Interviewer: The target is a winged helix-turn-helix transcriptional regulator: MNSAIDKDSDDDRVFKALASPVRRRILDELKVSPRTTGSLCARFSELDRTTVLQHLRVLERAELVSGRKAGRERHLSLAPLPIKRIHDRWIGGYMNAAVDLLARLDGE

The starting antibody Fv is: VH: QVQLVQSGAEVKKPGASVKVSCKAFGYTFTDDEIHWVRQAPGQGLEWVGWILPDDGKTNYAQKFQGRVTMTRDTSISTAYMELSRLRSDDTAVYYCAREDFWEDGFDIWGQGTMVTVSS VL: DIQMTQSPSSVSASVGDRVTIACRASESVDKILNWYQQRPGKAPQLLIYAAKTLQSGVPSRFSGSGSGTDFTLTINSLQPEDFATYYCQQQKSDPLTFGGGTKLEIK

The two are predicted to dock like this:
């Protein structure tokens, strides 16, 4: 993904991935610590396993989540660099108030 | 087109070894486990084990420990299963199958390799 | 190891019939249960994963249900191409295990 079109496509994937309350909750869980797929499914008990996996796939395609397998467990980690790129390119230039709000929401 | 293509049928004598190949096409070979499943004539499916091509880690069913070795060559996107000290009850069709990392199920299967062990 | 028990081992049915196949695990596999269809002389094909989700290209006359230890595959309005052997499989823990299979034959 080295072309200017690919960079625009990457940013679009990140924005689309962040435009879901469920996916933002998943990222918040992974911000605290790495988790297994089973652990995430248990924390999202209102959703079917397939639905959680579909959300994880969207996050993986946006490079916001990475995973490794240990036995039958899939261990998932936050990959925060795309969020930093979005902040630096699109958000940080719009006002200190937006940055201050994001810092307060990131939890103290 | 995502597919797995296996090597041809083999006829072996008891005590010999067989090595079956499974070449992957149309996806990133290193991302997904390759599982091996066998089926004796007229019988059900039996799991043999898996290999993760990324790092070469394996896990084998207890029944095959010490007789099976799974390897891969990432430069040609090919997985291998070698079964040694063959006996007549190893006669079966041997399948390779892909497990996608992010979804359940074996979504792509090879065509199968018949291994016949006869005296 | 998790034992998978399928019933019946065979069933005889006519085109247009409804068939239900049962699969029971010796311990909970949550929803990590798959179904495969195998036609004579062919490799198995993934039919249903995660207990109830149809694989791409699978007709809607197939459905799966269950969670934990008890699962069913239902085929509504059988077609000639549905006469095959069906296997359930747990993918919760190694060693991965299959049911013994259910052969669906034309009456």
């Amino acid at each position: 993904m080295n072309s200017a079109i690919d960079k625009d496509s990457d940013d679009d994937r990140v924005f689309k991935a962040l435009a879901s309350p469920v996916r933002r909750r998943i990222l918040d869980e992974l911000k605290v610590s790495p988790r297994t797929t089973g652990s995430l499914c248990a924390r999202f008990s209102e959703l079917d396993r397939t639905t959680v996996l579909q959300h994880l796939r969207v996050l993986e395609r946006a490079e916001l989540v990475s995973g490794r397998k240990a036995g039958r467990e899939r261990h998932l980690s936050l990959a925060p660099l795309p969020i930093k790129r979005i902040h630096d390119r699109w958000i940080g230039g719009y006002m200190n108030a937006a940055v201050d709000l994001l810092a307060r929401l990131d939890g103290e | 087109q995502v597919q797995l293509v296996q090597s041809g049928a083999e006829v072996k004598k008891p005590g010999a070894s067989v090595k079956v190949s499974c070449k992957a096409f149309g996806y990133t070979f290193t991302d997904d486990e390759i599982h091996w499943v066998r089926q004796a004539p007229g019988q059900g499916l039996e799991w043999v084990g898996w290999i993760l091509p990324d790092d070469g880690k394996t896990n084998y069913a207890q029944k095959f420990q010490g007789r099976v070795t799974m390897t891969r060559d990432t430069s040609i996107s090919t997985a291998y299963m070698e079964l040694s000290r063959l006996r007549s009850d190893d006669t079966a069709v041997y399948y390779c199958a892909r497990e996608d990392f992010w979804e359940d199920g074996f979504d792509i299967w090879g065509q199968g390799t018949m291994v016949t062990v006869s005296s | 190891d998790i034992q998978m028990t399928q019933s019946p081992s065979s069933v005889s049915a006519s085109v247009g019939d409804r068939v239900t196949i049962a699969c029971r695990a010796s311990e909970s596999v949550d929803k990590i249960l798959n179904w495969y269809q195998q036609r004579p002389g062919k490799a198995p094909q993934l039919l249903i994963y995660a207990a109830k989700t149809l694989q791409s290209g699978v007709p809607s006359r197939f459905s799966g249900s269950g969670s934990g230890t008890d699962f069913t595959l239902t085929i509504n309005s059988l077609q000639p191409e549905d006469f095959a052997t069906y296997y359930c499989q747990q993918q919760k823990s190694d060693p991965l295990t299959f049911g013994g299979g259910t052969k669906l034959e034309i009456k």

Designer: All the structures and outcomes here are computed predictions, not laboratory measurements.

Interviewer: Numbering each chain sequentially, take VH Glu33Trp/Glu103Asp with VL Lys92Trp. What do the old residues touch, and what happens?

Designer: VH Glu33 forms salt bridges with target Lys69 and Arg72, while VH Glu103 grazes target Arg74 and VL Lys92 grazes target Arg72. The variant ranks far worse than the start, our template. No reliable pose emerges, perhaps because tryptophan cannot supply those bridges.

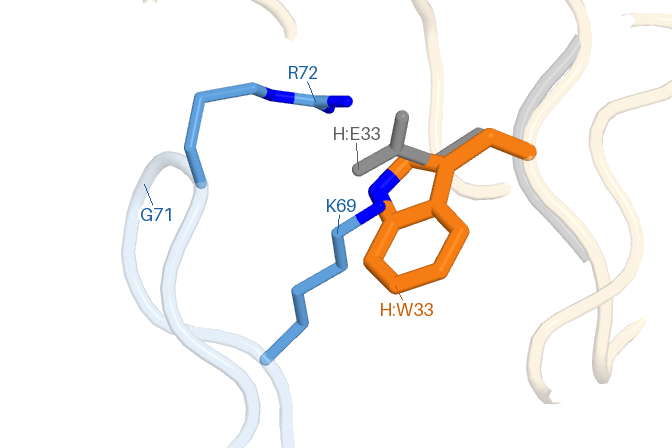
VH Glu33Trp near target Lys69 and Arg72, with the old side chain gray, the new one orange and target residues blue. Each close-up shows one of several predicted models, with close polar atoms joined by dashes; a bond that most other predictions lack is treated as absent in the text.

Interviewer: What about VH Glu33Gln/Phe101Ser with VL Leu96Asp?

Designer: Beside the VH Glu33 bridges, VH Phe101 lies against target Gly67, Arg68, Lys69 and Arg74, and VL Leu96 brushes target Arg72. Predicted binding is far weaker. The pose is uncertain, but losing both charge and aromatic packing is a plausible cause.

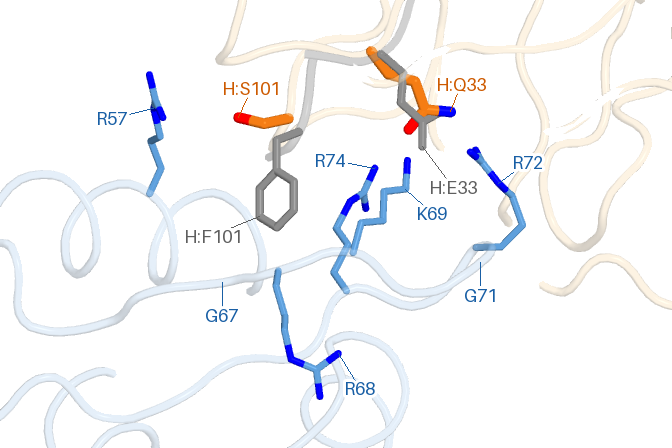
VH Glu33Gln/Phe101Ser beside target Gly67, Arg68, Lys69, Arg72 and Arg74.

Interviewer: And VL Ile32His/Lys92Tyr?

Designer: The isoleucine rests against target Arg49, and the lysine hardly reaches target Arg72. This variant is inferior by the score. Without a dependable pose, the contacts cannot say why.

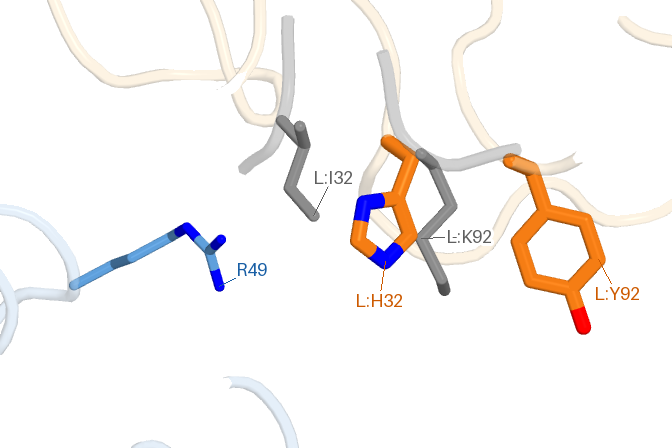
VL Ile32His/Lys92Tyr with target Arg49.

Interviewer: How does VL Ser93Glu/Leu96Asp fare?

Designer: Both original residues only skim target Arg72. The variant ranks far worse, and its placement is unclear. One possibility is that the added acids repel neighboring VL Asp94, which already pairs with that arginine.

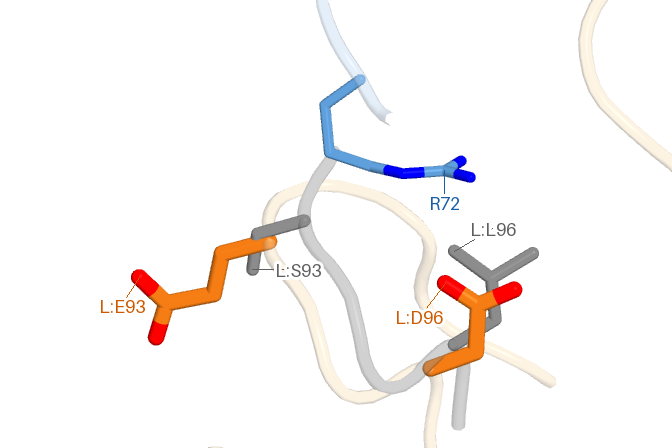
VL Ser93Glu/Leu96Asp near target Arg72.

Interviewer: What happens with VH Glu33Tyr/Asp104Tyr?

Designer: The glutamate bridges to target Lys69 and Arg72, the aspartate to target Arg49 and Arg74. With the tyrosines, predicted binding is much weaker. No pose is trustworthy, though neutral rings are probably poor substitutes for acids on this basic surface.

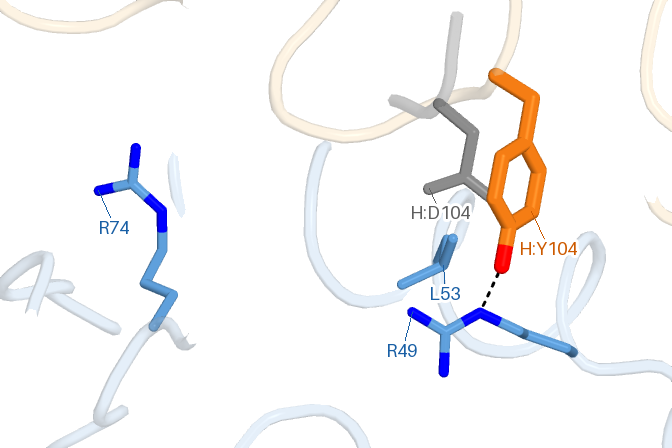
VH Asp104Tyr among target Arg49, Leu53 and Arg74.

Interviewer: And VH Glu99Leu/Phe101Tyr?

Designer: VH Glu99 pairs with target Lys69, Arg72 and Arg74, and VH Phe101 adds a backbone hydrogen bond with that last arginine to its packing. The variant is far inferior by the score, with no settled pose. The lost charge, the added hydroxyl or both could be responsible.

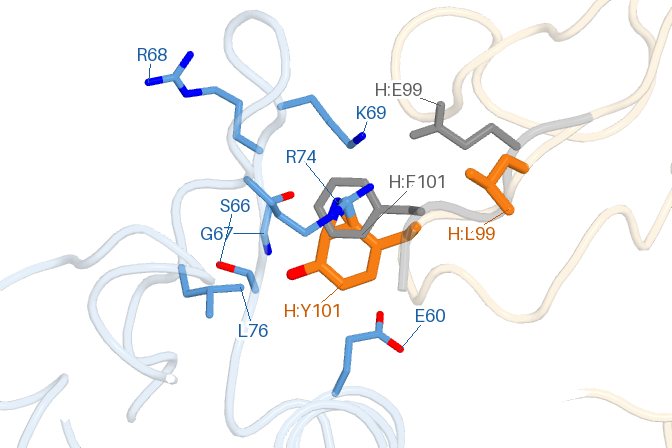
VH Glu99Leu/Phe101Tyr beside target Gly67, Arg68, Lys69 and Arg74.

Interviewer: What of VH Asp31Lys/Leu52Tyr/Asp100Glu?

Designer: VH Asp31 and Leu52 have no steady target contact, and VH Asp100 just grazes target Arg74. This ranks better and becomes the template. VH Lys31 bridges to target Glu60 and hydrogen bonds to the backbone of target Gly67, VH Tyr52 leans on target Lys69, and VH Glu100 pairs with target Arg57. VH Trp102 also gains a hydrogen bond to target Glu60 and packing against target Arg74. Matching charges at underused positions probably helps, though no replacement can be credited alone.

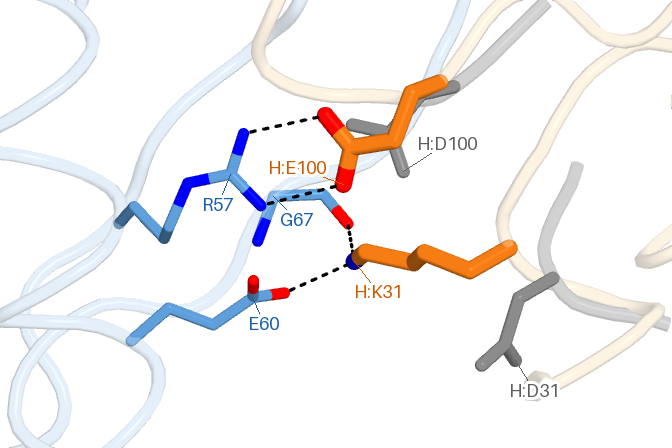
VH Asp31Lys/Asp100Glu with target Arg57, Glu60 and Gly67.

Interviewer: On that template, how about VH Phe101Ser with VL Lys92Tyr?

Designer: The phenylalanine covers target Gly67 through Lys69 and Arg74, while the lysine brushes target Arg72. Predicted binding is far weaker, and the pose is unresolved. Both variants with this serine suffer, suggesting that the ring matters, although neither isolates it.

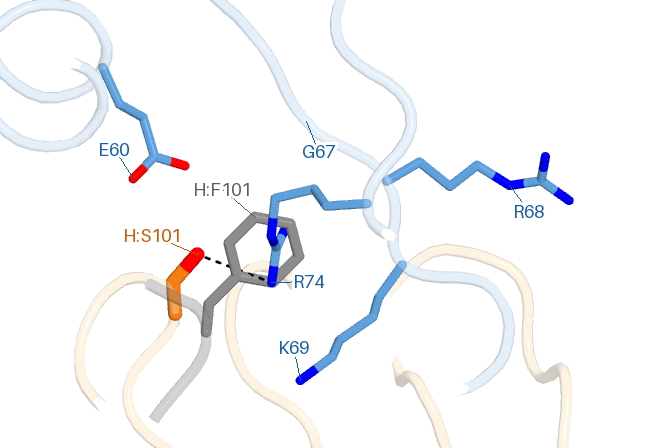
VH Phe101Ser facing target Gly67, Arg68, Lys69 and Arg74.

Interviewer: And VH Tyr52Trp with VL Gln91Tyr/Ser93Tyr?

Designer: VH Tyr52 sits against target Lys69, and both VL residues lightly touch target Arg72. The variant ranks worse. The tryptophan keeps the packing and VL Tyr91 gains a backbone hydrogen bond with target Arg72, but VH Trp102 loses its newly gained contacts and VL Ile32 leaves target Arg49. The bulkier residues may shift the fit.

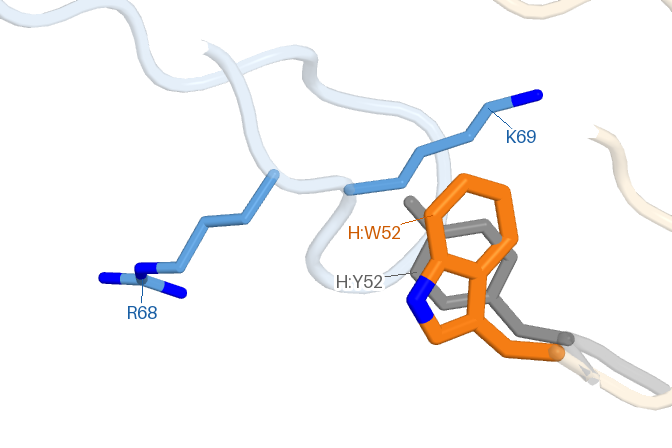
VH Tyr52Trp beside target Arg68 and Lys69.

Interviewer: What does VH Tyr52Phe/Asp104Glu with VL Leu96Trp do?

Designer: In this template, VH Tyr52 meets target Lys69, VH Asp104 bridges to target Arg49, and VL Leu96 skims target Arg72. By the score, the variant is far inferior. It has no credible pose despite keeping the charge, so side-chain size or the missing hydroxyl may matter.

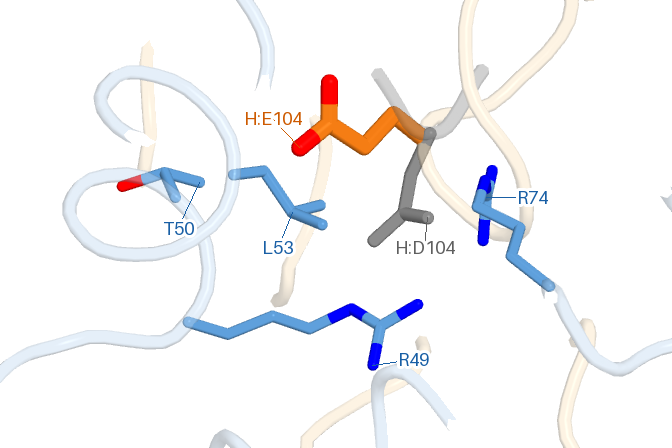
VH Asp104Glu near target Arg49, Thr50, Leu53 and Arg74.

Interviewer: How about VH Glu33Trp/Tyr52His/Asp104Tyr?

Designer: Between them, the acids pair with target Lys69, Arg72 and Arg49, and VH Tyr52 rests on that lysine. This ranks far worse. The geometry is uncertain, but trading salt bridges for aromatic bulk again looks costly.

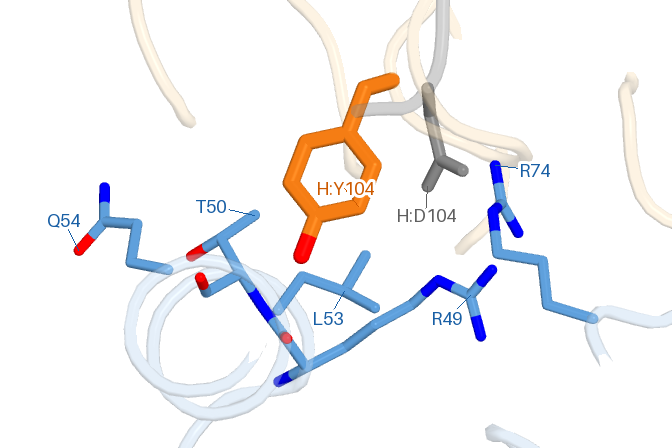
VH Asp104Tyr with target Arg49, Thr50, Leu53 and Arg74.

Interviewer: And VH Glu103Leu with VL Thr53Asn?

Designer: Here the glutamate lies against target Arg57 and forms a salt bridge with it, while the threonine grazes target Thr50. Predicted binding is far stronger, so both replacements join the template. VH Leu103 only brushes target Arg74, and VL Asn53 only brushes target Thr50. Elsewhere, VH Tyr52 gains packing against target Arg68 and a hydrogen bond to the backbone of target Lys69, and VH Trp102 reaches target Leu53. The new residues' own contacts do not explain the gain; perhaps the loops settle more snugly.

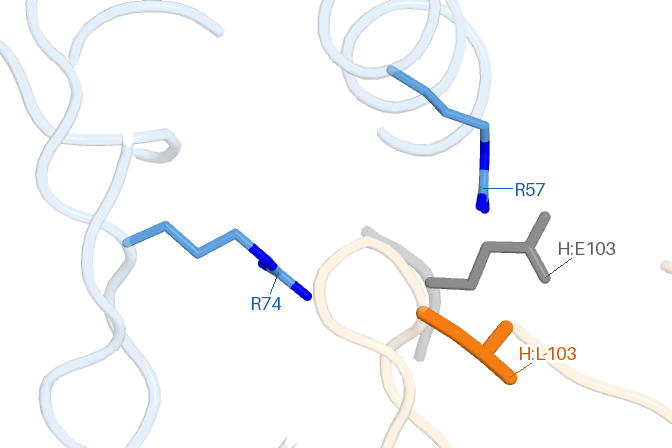
VH Glu103Leu with target Arg57 and Arg74.

Interviewer: From there, what about VH Lys31Arg/Asp55Trp/Asp104Gln?

Designer: All three form salt bridges: VH Lys31 with target Glu60, VH Asp55 with target Arg68, and VH Asp104 with target Arg49 and Arg74. The variant ranks much worse and lacks a reliable pose. Removing two acids is a likely cause, leaving the arginine's effect unknown.

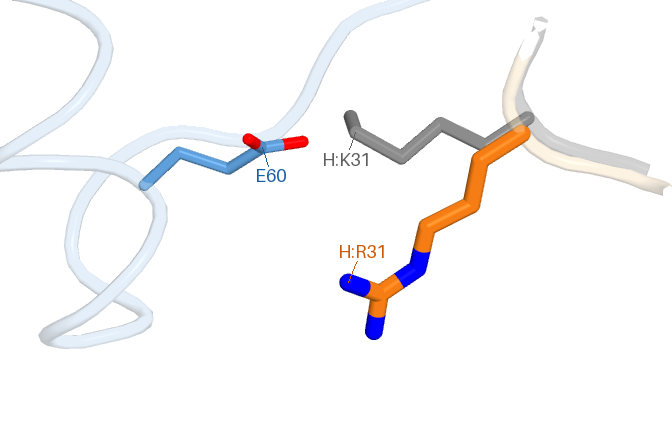
VH Lys31Arg near target Glu60.

Interviewer: What comes of VH Trp102Asp with VL Asp94Trp?

Designer: VH Trp102 nestles among target Leu53, Leu56, Arg57, Glu60, Arg74 and Leu76, and VL Asp94 pairs with target Arg72. The result is far inferior by the score, with no clear placement. A small acid presumably suits that leucine-rich patch poorly, and the VL charge disappears too.

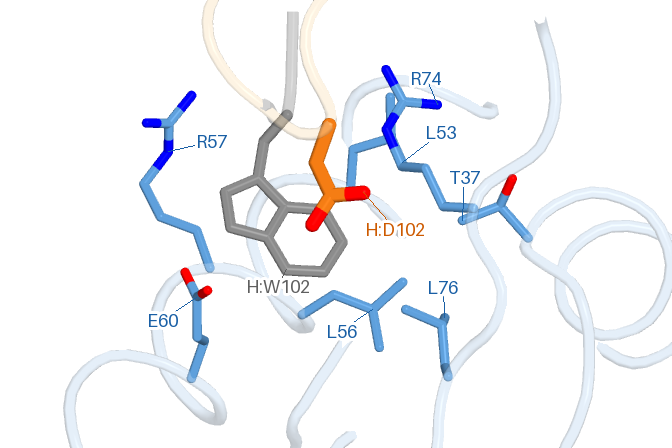
VH Trp102Asp among target Leu53, Leu56, Arg57, Glu60 and Leu76.

Interviewer: And VH Tyr52Arg with VL Asp94Ala?

Designer: The tyrosine lies along target Arg68 and Lys69, bonding to the latter's backbone, and the aspartate bridges to target Arg72. Predicted binding is much weaker. VH Arg52 keeps the hydrogen bond but not the packing, and VL Ala94 scarcely reaches target Arg72. VH Glu33 also loses target Lys69, and VH Trp50 loses target Gly71. A more positive binder may be repelled by this basic stretch.

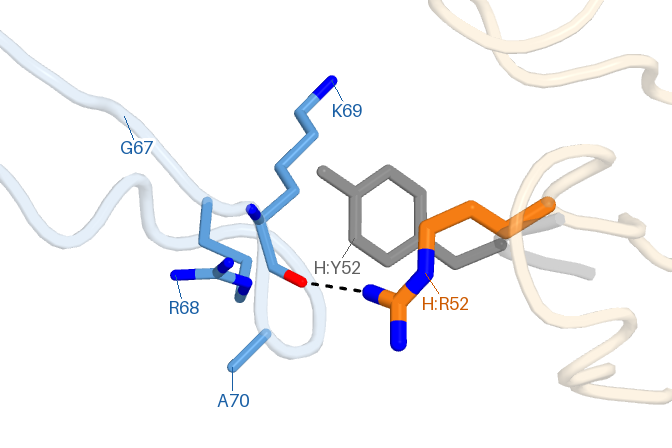
VH Tyr52Arg alongside target Gly67, Arg68, Lys69 and Ala70.

Interviewer: How does VH Trp50Phe/Asp104Gly with VL Asp94Ile fare?

Designer: VH Trp50 touches target Gly71, VH Asp104 pairs with target Arg49 and Arg74, and VL Asp94 with target Arg72. It ranks far worse. No firm pose emerges, plausibly because both acids are gone.

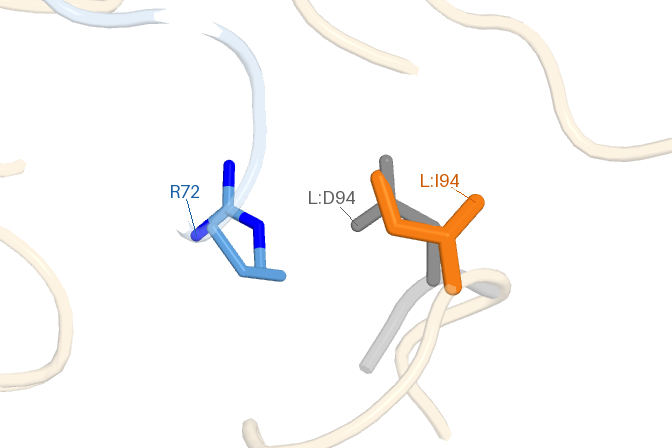
VL Asp94Ile beside target Arg72.

Interviewer: Which design is best overall?

Designer: The template carrying VH Asp31Lys/Leu52Tyr/Asp100Glu/Glu103Leu and VL Thr53Asn, which ranks far better than the start and has a confidently predicted interface: VH: QVQLVQSGAEVKKPGASVKVSCKAFGYTFTKDEIHWVRQAPGQGLEWVGWIYPDDGKTNYAQKFQGRVTMTRDTSISTAYMELSRLRSDDTAVYYCAREEFWLDGFDIWGQGTMVTVSS VL: DIQMTQSPSSVSASVGDRVTIACRASESVDKILNWYQQRPGKAPQLLIYAAKNLQSGVPSRFSGSGSGTDFTLTINSLQPEDFATYYCQQQKSDPLTFGGGTKLEIK

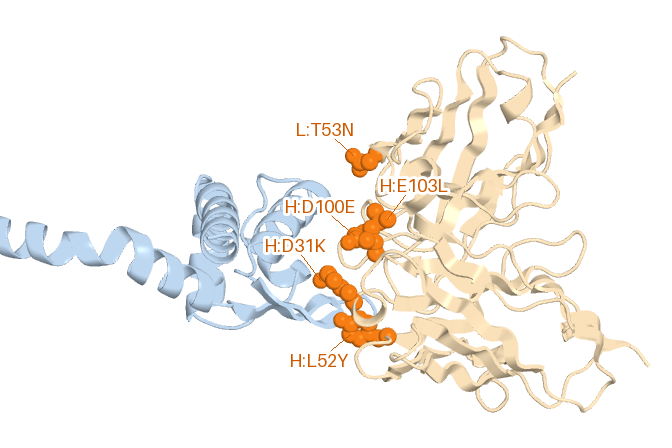
The final complex, with the target pale blue, the binder pale orange and side chains that differ from the start as orange spheres.

Interviewer: What does this target want from a binder?

Designer: The predictions favor acids facing its basic residues: VH Glu33 and Glu99 at target Lys69 and Arg72, VL Asp94 at target Arg72, VH Asp104 at target Arg49 and Arg74, VH Asp55 at target Arg68, and VH Glu100 at target Arg57. Conversely, VH Lys31 and VL Lys52 meet target Glu60 and Asp48, respectively. They also favor aromatic packing, with VH Trp102 on the target's leucine patch, VH Phe101 and Tyr52 along its strands, and VH Trp50 at target Gly71.

They disfavor stripping the acids at VH 33, 99 and 104 or VL 94, and swapping the rings at VH 101 and 102 for small polar groups. Yet extra acid is not automatically useful: the variant adding it at VL 93 and 96 ranks far worse, and the best design has leucine at VH 103. Because every variant combines replacements, each single-position preference remains an inference.